# Side-chain changes in a nanobody against a chemosensory protein

The target is a chemosensory protein from Ditrysia: MRSWLICLCVLTVVVTCHSQAPNRYENFNADAIIQNDRILLAYYKCVMDKGPCTRDGKNFKRVLPETLATACGRCNPKQKTIVRKLLLGIRSKSEPRFLELLDKYNPDRSNRDALYAFLVTGN

Starting nanobody, numbered sequentially rather than by an antibody scheme: EVQLVESGGGLVQPGRSLTLSCAASGFNPDGTSLGWYRQAPGKQRELVAAILRGMIYYADSVKGRFTISRDNAKNSIYLQMNSLRPEDTALYYCAAFDHLTQRRYWGQGTQVTVSS

The predicted pose of the binder on its target:
């Protein structure tokens, strides 16, 4: 858990205020990933616990639960583009894999209409 | 260059049906979503339906009444509008979104008026 000191109290209390995970995937070249089938498949296997993760793969995997639950509602524009390209890239190679990924990270299928709107419309 | 040309709008009575067509060319079909938006007088433009390689979205207000379809051989999408209501009255726009370039394109619109 990332933390910061909020109190001037000398009791050394470390208070964790709201912190967000670092935006470690903003440096992704999503276009390069989706244009290389081997690399794209490796990302799919990483997030599905079917293969090893690179550092970038771990960073992407870490944000998937919130991303799918909110239809990228907390994403900035760069993050939206990366997520949309990667998920649509996975679907373009295999719709069954795409559906399995959605079911893993959104098993109750909540928010699917918002997620499809996010993926299809570019909003 | 992307071109989007809508047709099929008109004046219809409540409960009737209408089919809109959009000829859509100049895009990569694998990476471009196509869809319909509408704008009622005094309202913001809203998404009605969209399609990308078989993945389809409908707005809640039209689910079960409207059907989007795509004919890649004709480079066209269609919006079948059944059980039309006065609140469906709007200017309907065909739209394209290129996921690679992140650019959105609009047609000029076709008017649908539902009035008794």
């Amino acid at each position: 858990m990332r933390s910061w000191l909020i109190c001037l109290c000398v009791l050394t209390v470390v208070v964790t205020c709201h912190s967000q995970a670092p935006n470690r995937y903003e440096n992704f070249n999503a276009d390069a990933i989706i244009q290389n089938d081997r690399i794209l498949l490796a990302y799919y296997k990483c997030v599905m616990d079917k293969g090893p993760c690179t550092r970038d793969g771990k960073n992407f995997k870490r944000v998937l639960p919130e991303t799918l639950a909110t239809a990228c509602g907390r994403c900035n524009p760069k993050q939206k583009t990366i997520v949309r390209k990667l998920l649509l890239g996975i679907r373009s190679k295999s719709e069954p894999r795409f559906l399995e990924l959605l079911d893993k990270y959104n098993p109750d299928r909540s928010n699917r209409d918002a997620l499809y709107a996010f993926l299809v419309t570019g909003n | 260059e992307v071109q989007l040309v809508e047709s099929g709008g008109g004046l219809v009575q409540p409960g009737r049906s209408l089919t809109l067509s959009c000829a859509a060319s100049g895009f990569n079909p694998d990476g471009t979503s196509l869809g319909w938006y509408r704008q009622a007088p005094g309202k913001q433009r809203e998404l009605v339906a969209a399609i990308l390689r078989g993945m389809i979205y409908y707005a809640d207000s039209v689910k079960g009444r409207f059907t989007i379809s795509r004919d890649n051989a004709k480079n066209s999408i269609y919006l079948q509008m059944n059980s039309l209501r006065p609140e469906d009255t709007a200017l309907y726009y065909c739209a394209a979104f290129d996921h690679l370039t992140q650019r959105r394109y609009w047609g000029q619109g076709t008017q649908v008026t539902v009035s008794s």

All structures and outcomes are computational predictions that have not been tested experimentally.

## Trial 1. Position 33

With S to F at position 33, binding is expected to decrease sharply relative to the starting design, which serves as the first reference. In CDR1, the binder's S33 rests against target V120 and hydrogen-bonds to its backbone. The variant cannot be placed reliably on the target. Phenylalanine lacks the hydroxyl and is probably too bulky for so close an approach.

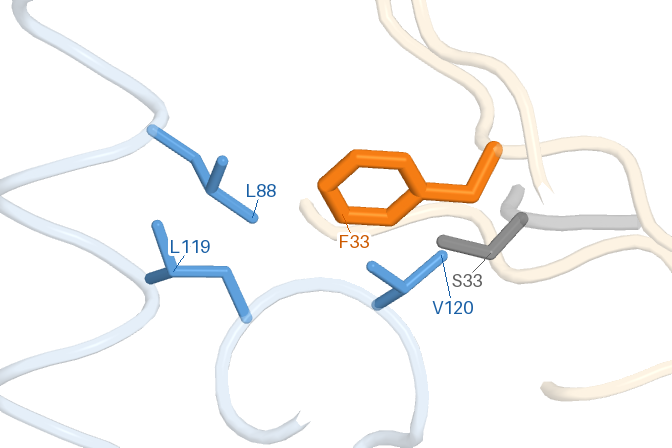
S to F at position 33, with the old side chain in gray, the new one in orange and target L88, L119 and V120 in blue. Each close-up shows one of several predicted models, with close polar atoms joined by dashes; the text goes by what most predictions agree on, which may be fewer bonds.

## Trial 2. Position 102

Introduced into CDR3, Q to L at position 102 is a predicted setback for binding. The glutamine both touches target T81 and forms a hydrogen bond with it. Leucine keeps the contact but has no polar group for the bond, which suggests that nonpolar contact alone is not enough here.

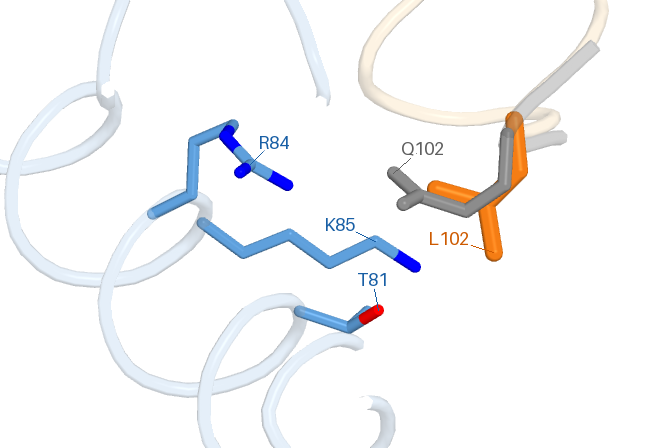
Q to L at position 102, with target T81, R84 and K85.

## Trial 3. Position 104

If R to K at position 104 is introduced, predicted binding improves, and the variant becomes the reference. The CDR3 arginine hydrogen-bonds to target N123 and the backbone of T121, whereas lysine has no persistent partner. Binder Y57 gains contact with T121, but other interactions lapse, including the salt bridge from binder K63 to target D113. The contacts do not readily explain the gain.

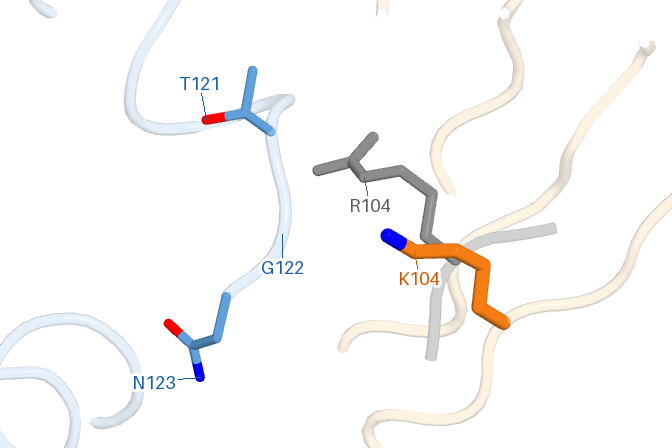
R to K at position 104, with target T121, G122 and N123.

## Trial 4. Positions 55 and 100

Once M to V at position 55 and L to M at position 100 are made, binding is expected to fall far below that of the reference. In CDR2, M55 lies against target R91, Y116, L119 and V120, while the backbone of CDR3 residue L100 hydrogen-bonds to target K85. No dependable binding arrangement emerges for the variant. Short, branched valine may fail to span the methionine's site, although this trial does not separate the two changes.

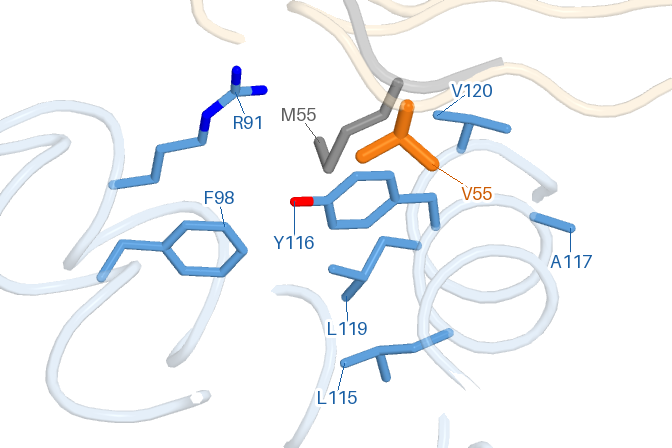
M to V at position 55, overlaid on the earlier design's pose, with target residues including R91, Y116, L119 and V120.

## Trial 5. Position 102

In this binder, Q to T at position 102 is a large predicted setback. The reference's Q102 contacts target T81 and now hydrogen-bonds to N123. Threonine only grazes T81 and loses that bond, while binder Y57 trades target T121 for D113. Threonine is polar too, so its shorter reach is a plausible cause.

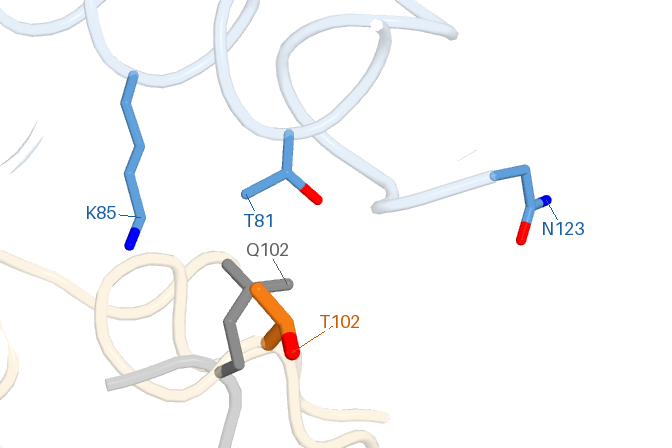
Q to T at position 102, with target T81, K85 and N123.

## Trial 6. Position 33

If S to W at position 33 is introduced, the prediction is severely impaired binding. The serine hydroxyl that bonds to the backbone of target V120 is removed, and the binder's placement becomes uncertain. As with phenylalanine, a large ring seems hard to accommodate next to the target's main chain.

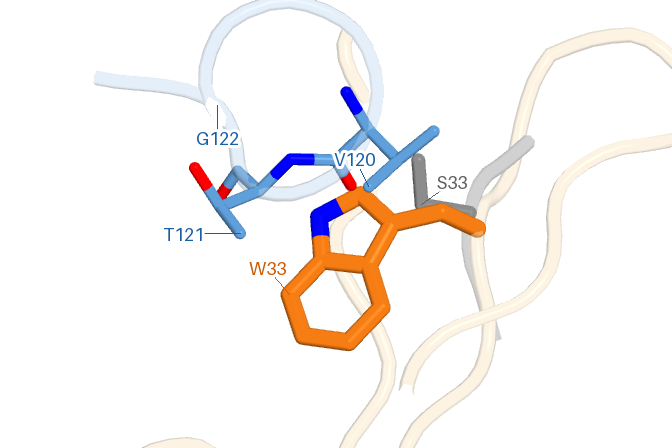
S to W at position 33, with target V120, T121 and G122.

## Trial 7. Position 55

With M to Q at position 55, binding is expected to decrease greatly relative to the reference. Methionine's contacts with target R91, Y116, L119 and V120 give way to a hydrogen bond with R91. The binder shifts, its L52 leaving target L88 and its R53 losing a backbone hydrogen bond to R91. Because glutamine is similar in length to methionine, the result suggests that this largely hydrophobic patch needs nonpolar character as well as reach.

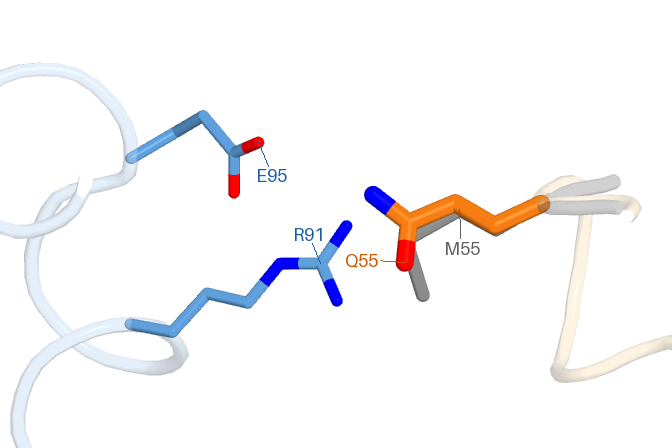
M to Q at position 55, with the old binder overlaid on the new pose beside target R91 and E95.

## Trial 8. Positions 55 and 56

Introduced together, M to G at position 55 and I to L at position 56 are a major setback for predicted binding. Glycine removes the side chain that covers target R91, Y116, L119 and V120, whereas binder I56 only skims Y116, A117 and V120. The modelled complex is too uncertain to assign new contacts. Loss of methionine is the likelier cause, given trial 7, but the leucine may contribute.

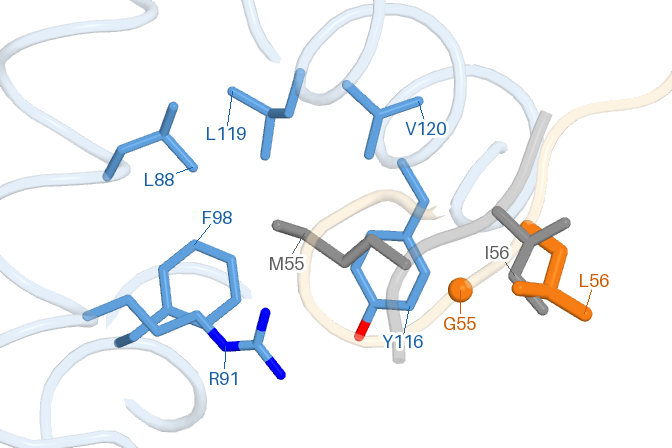
M to G at position 55 and I to L at position 56, overlaid on the earlier design's pose, with target residues including R91, F98 and Y116.

## Trial 9. Position 102

If Q to R at position 102 is introduced, modelled binding is impaired. Glutamine's interactions with target T81 and N123 are replaced by a hydrogen bond to the backbone of G122. Arginine also brings its positive charge near target R84, and repulsion together with the lost contacts may outweigh the new bond.

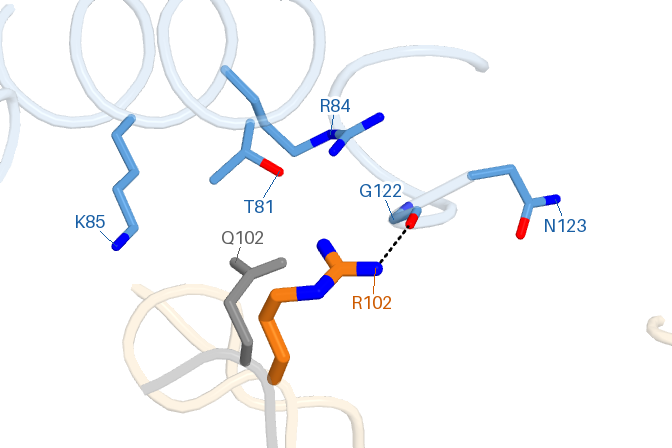
Q to R at position 102, with target T81, R84, K85, G122 and N123.

## Trial 10. Positions 53 and 56

Once R to G at position 53 and I to V at position 56 are made, binding is expected to increase, and both CDR2 changes join K104 in the reference. Binder R53 hydrogen-bonds through its backbone to target R91 but also holds a like charge near it. Glycine loses both interactions and only brushes R91. Valine, like isoleucine, makes marginal contact with target Y116, A117 and V120.

Elsewhere, binder D30 meets target S92 and binder H99 bonds to the V120 backbone, while binder L100 loses its bond to K85. Relief of charge repulsion is a reasonable explanation, though neither change is tested alone.

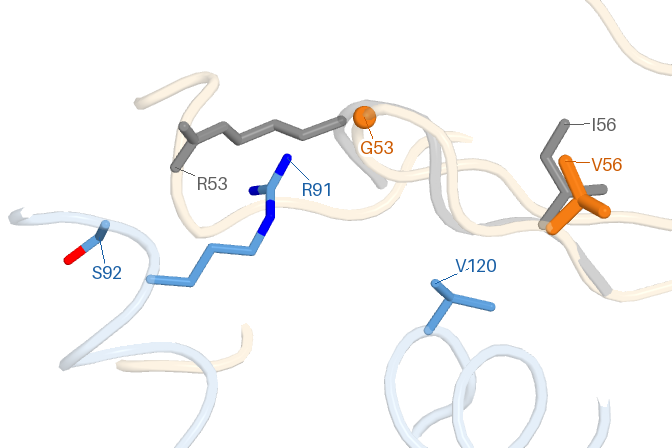
R to G at position 53 and I to V at position 56, with target R91, S92 and V120.

## Trial 11. Position 33

Introduced into this reference, S to K at position 33 is a large setback for predicted binding. Lysine retains a hydrogen bond to the backbone of target V120 and adds another to that of G122. However, binder M55 loses contact with target R91, binder F97 moves from G122 to N123, and binder H99 loses its bond to V120. The longer side chain appears to make its own contacts at its neighbours' expense.

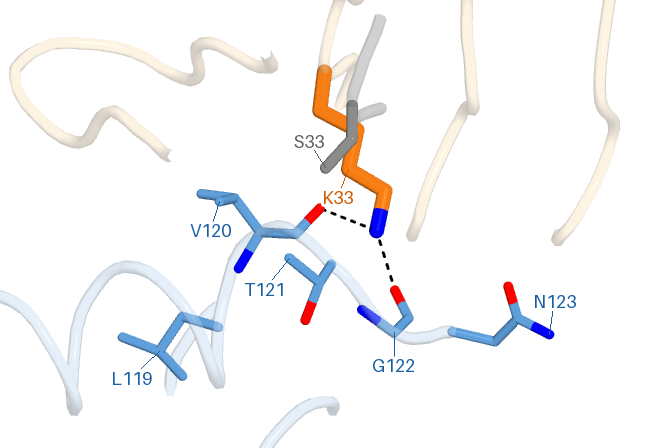
S to K at position 33, with target L119 through N123.

## Trial 12. Positions 50 and 100

If A to K at position 50 and L to I at position 100 are introduced, predicted binding weakens. In CDR2, A50 scarcely reaches target V120, whereas lysine lies against it and bonds to the G122 backbone. Meanwhile, binder S33 and H99 lose their hydrogen bonds to V120. At position 100, leucine's contact with target I34 becomes a glancing one with isoleucine. Either crowding around V120 or looser contact at I34 could be responsible.

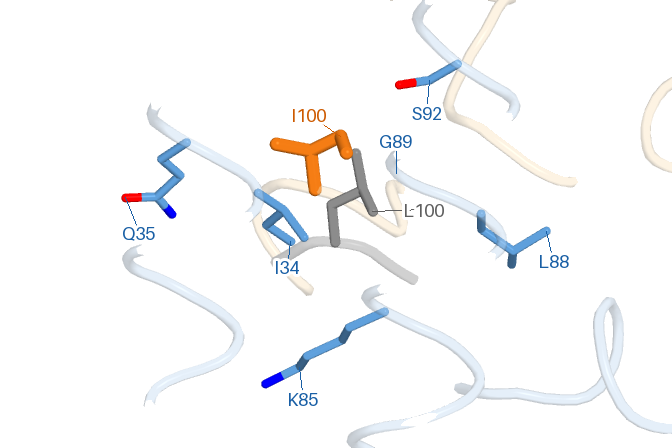
L to I at position 100, with target residues including I34, Q35, G89 and S92.

## Trial 13. Positions 52 and 57

With L to D at position 52 and Y to W at position 57, binding is expected to decrease relative to the reference. Binder L52 contacts target L88 and V120; aspartate gives up L88 and forms a salt bridge with R91. Binder Y57 lies against target A117 and T121; tryptophan keeps A117 but exchanges T121 for D113, bonding to its backbone. The binder shifts, and its M55 loses target L119. The new polar interactions may not repay the disturbed hydrophobic contacts, but the share of each change is unresolved.

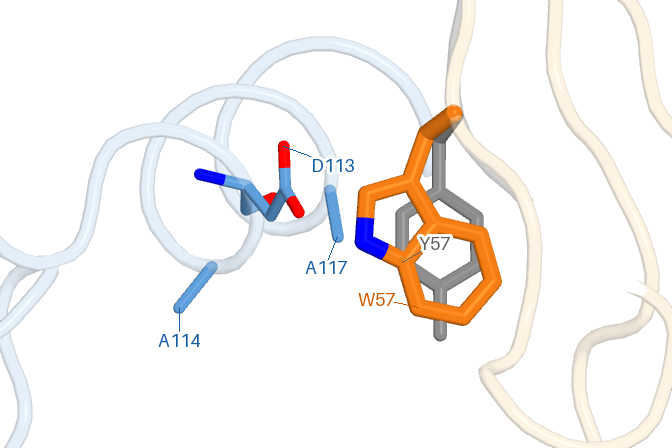
Y to W at position 57, with the old binder overlaid on the new pose beside target D113, A114 and A117.

## Trial 14. Position 31

Introduced into CDR1, G to F at position 31 is a predicted improvement for binding and is carried into the reference. Glycine makes no lasting contact, whereas the ring settles against target I34, L88, G89 and S92. Binder H99 regains target R84 and binder L100 recovers its backbone bond to K85, although several contacts with V120 loosen. The gain probably comes from covering a helical surface where G89, having no side chain, leaves room for a large hydrophobic group.

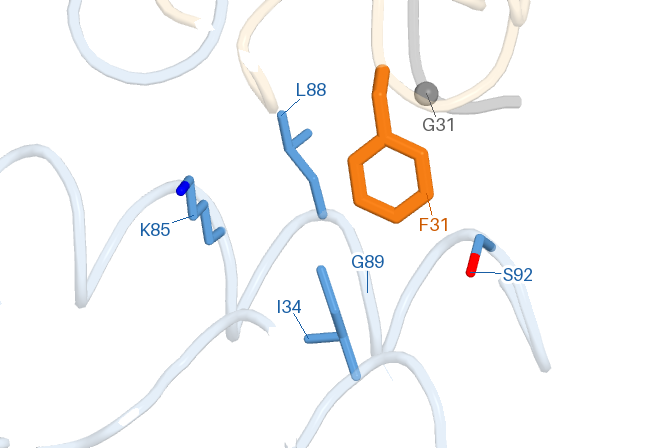
G to F at position 31, with target I34, K85, L88, G89 and S92.

## Trial 15. Positions 30 and 31

If D to Y at position 30 and F to M at position 31 are introduced, predicted binding is essentially unchanged, and the reference is retained. Tyrosine touches target S92 just as aspartate does. Methionine keeps target L88 and G89 but not I34 or S92, while binder L100 picks up I34 and binder L52 and M55 regain V120. These gains may compensate for the missing ring.

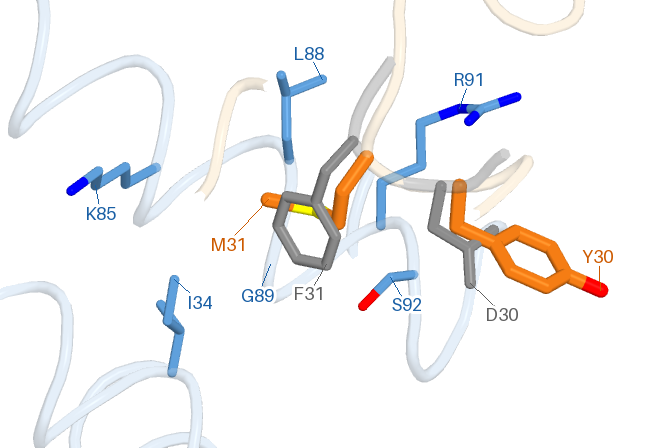
D to Y at position 30 and F to M at position 31, with target residues including I34, L88, G89 and S92.

## Trial 16. Positions 50 and 97

Once A to Y at position 50 and F to T at position 97 are made, binding is expected to stay about level with the reference, and neither change is kept. Tyrosine makes fuller contact with target V120 than alanine does, while threonine in CDR3 loses phenylalanine's contact with target G122. A gain and a loss may cancel, or both changes may matter little.

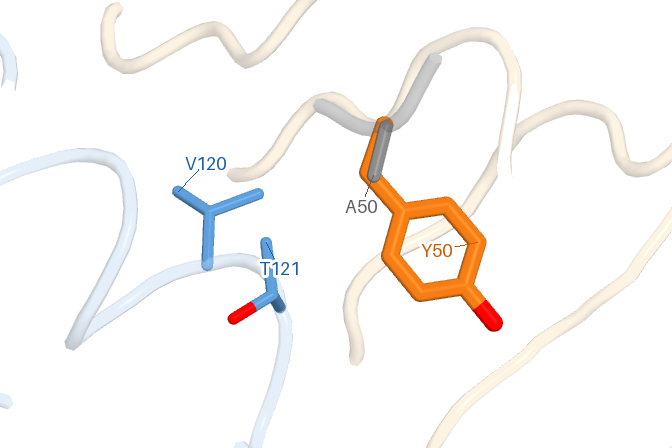
A to Y at position 50, with target V120 and T121.

## Trial 17. Position 33

In this binder, S to Y at position 33 is a setback for predicted binding. Tyrosine lies against target V120 and T121 but loses serine's hydrogen bond to the V120 backbone. Its hydroxyl, at the far end of a ring, is presumably too distant to substitute.

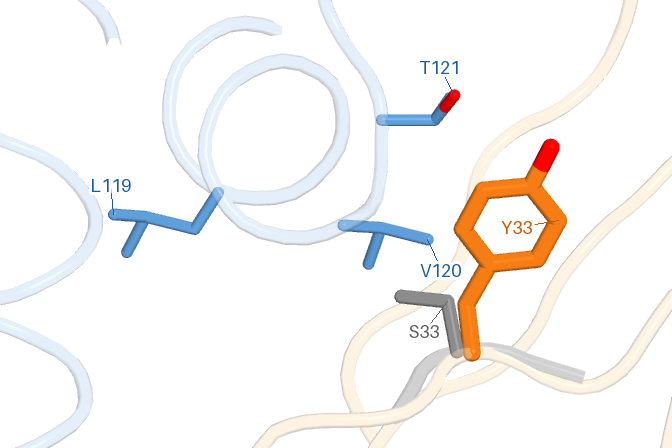
S to Y at position 33, with target L119, V120 and T121.

## Trial 18. Position 31

If F to Y at position 31 is introduced, the prediction is no appreciable change in binding, so the reference keeps F31. Both rings cover target I34, L88, G89 and S92, and tyrosine adds a hydrogen bond to S92. That bond may only repay the cost of taking the hydroxyl out of water.

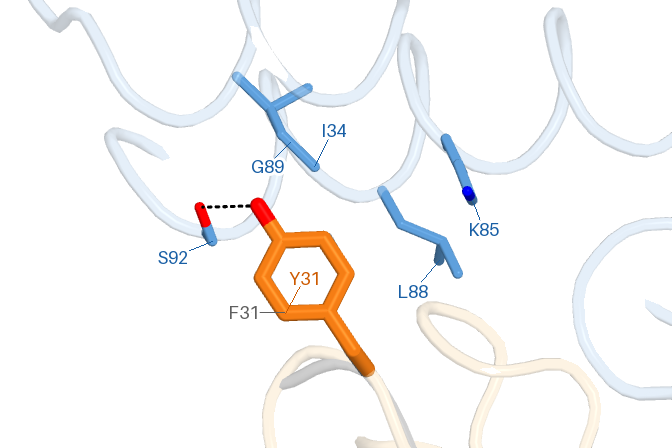
F to Y at position 31, with target I34, K85, L88, G89 and S92.

## Final design and target preferences

The best design overall is that of trial 14: EVQLVESGGGLVQPGRSLTLSCAASGFNPDFTSLGWYRQAPGKQRELVAAILGGMVYYADSVKGRFTISRDNAKNSIYLQMNSLRPEDTALYYCAAFDHLTQRKYWGQGTQVTVSS

It combines G to F at position 31, R to G at position 53, I to V at position 56 and R to K at position 104, and is predicted to bind far better than the start, with a confidently modelled interface.

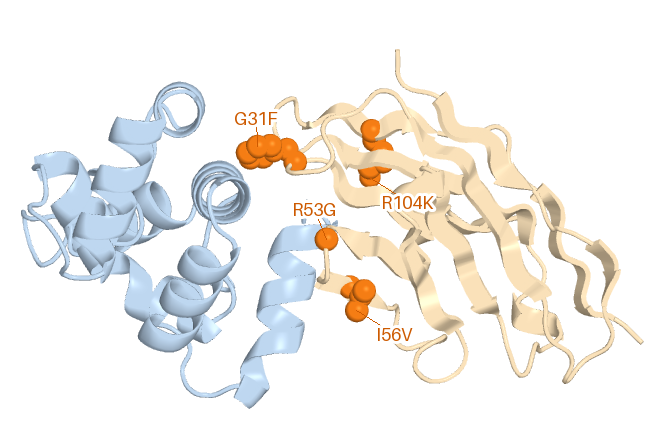
The final complex, with the target in pale blue, the binder in pale orange and side chains that differ from the start as orange spheres.

The predictions favor hydrophobic coverage of the target's helices. Binder position 31 suits phenylalanine or tyrosine against target I34, L88, G89 and S92, with methionine tolerated alongside Y30. Position 55 favors long, nonpolar methionine against target R91, F98, Y116 and L119; every variant with a shorter or polar residue there fares much worse. Binder L52 and Y57 extend this coverage and are better kept than replaced together by aspartate and tryptophan. Binder H99, never varied, links target R84, L88 and the L119 backbone.

The favored polar residues are small S33, bonded to the backbone of target V120, and Q102, which appears to offer reach and polarity without charge near target T81. The predictions argue against bulk at position 33, against positive charge close to target R84 or R91, and against adding hydrogen bonds at the cost of established contacts.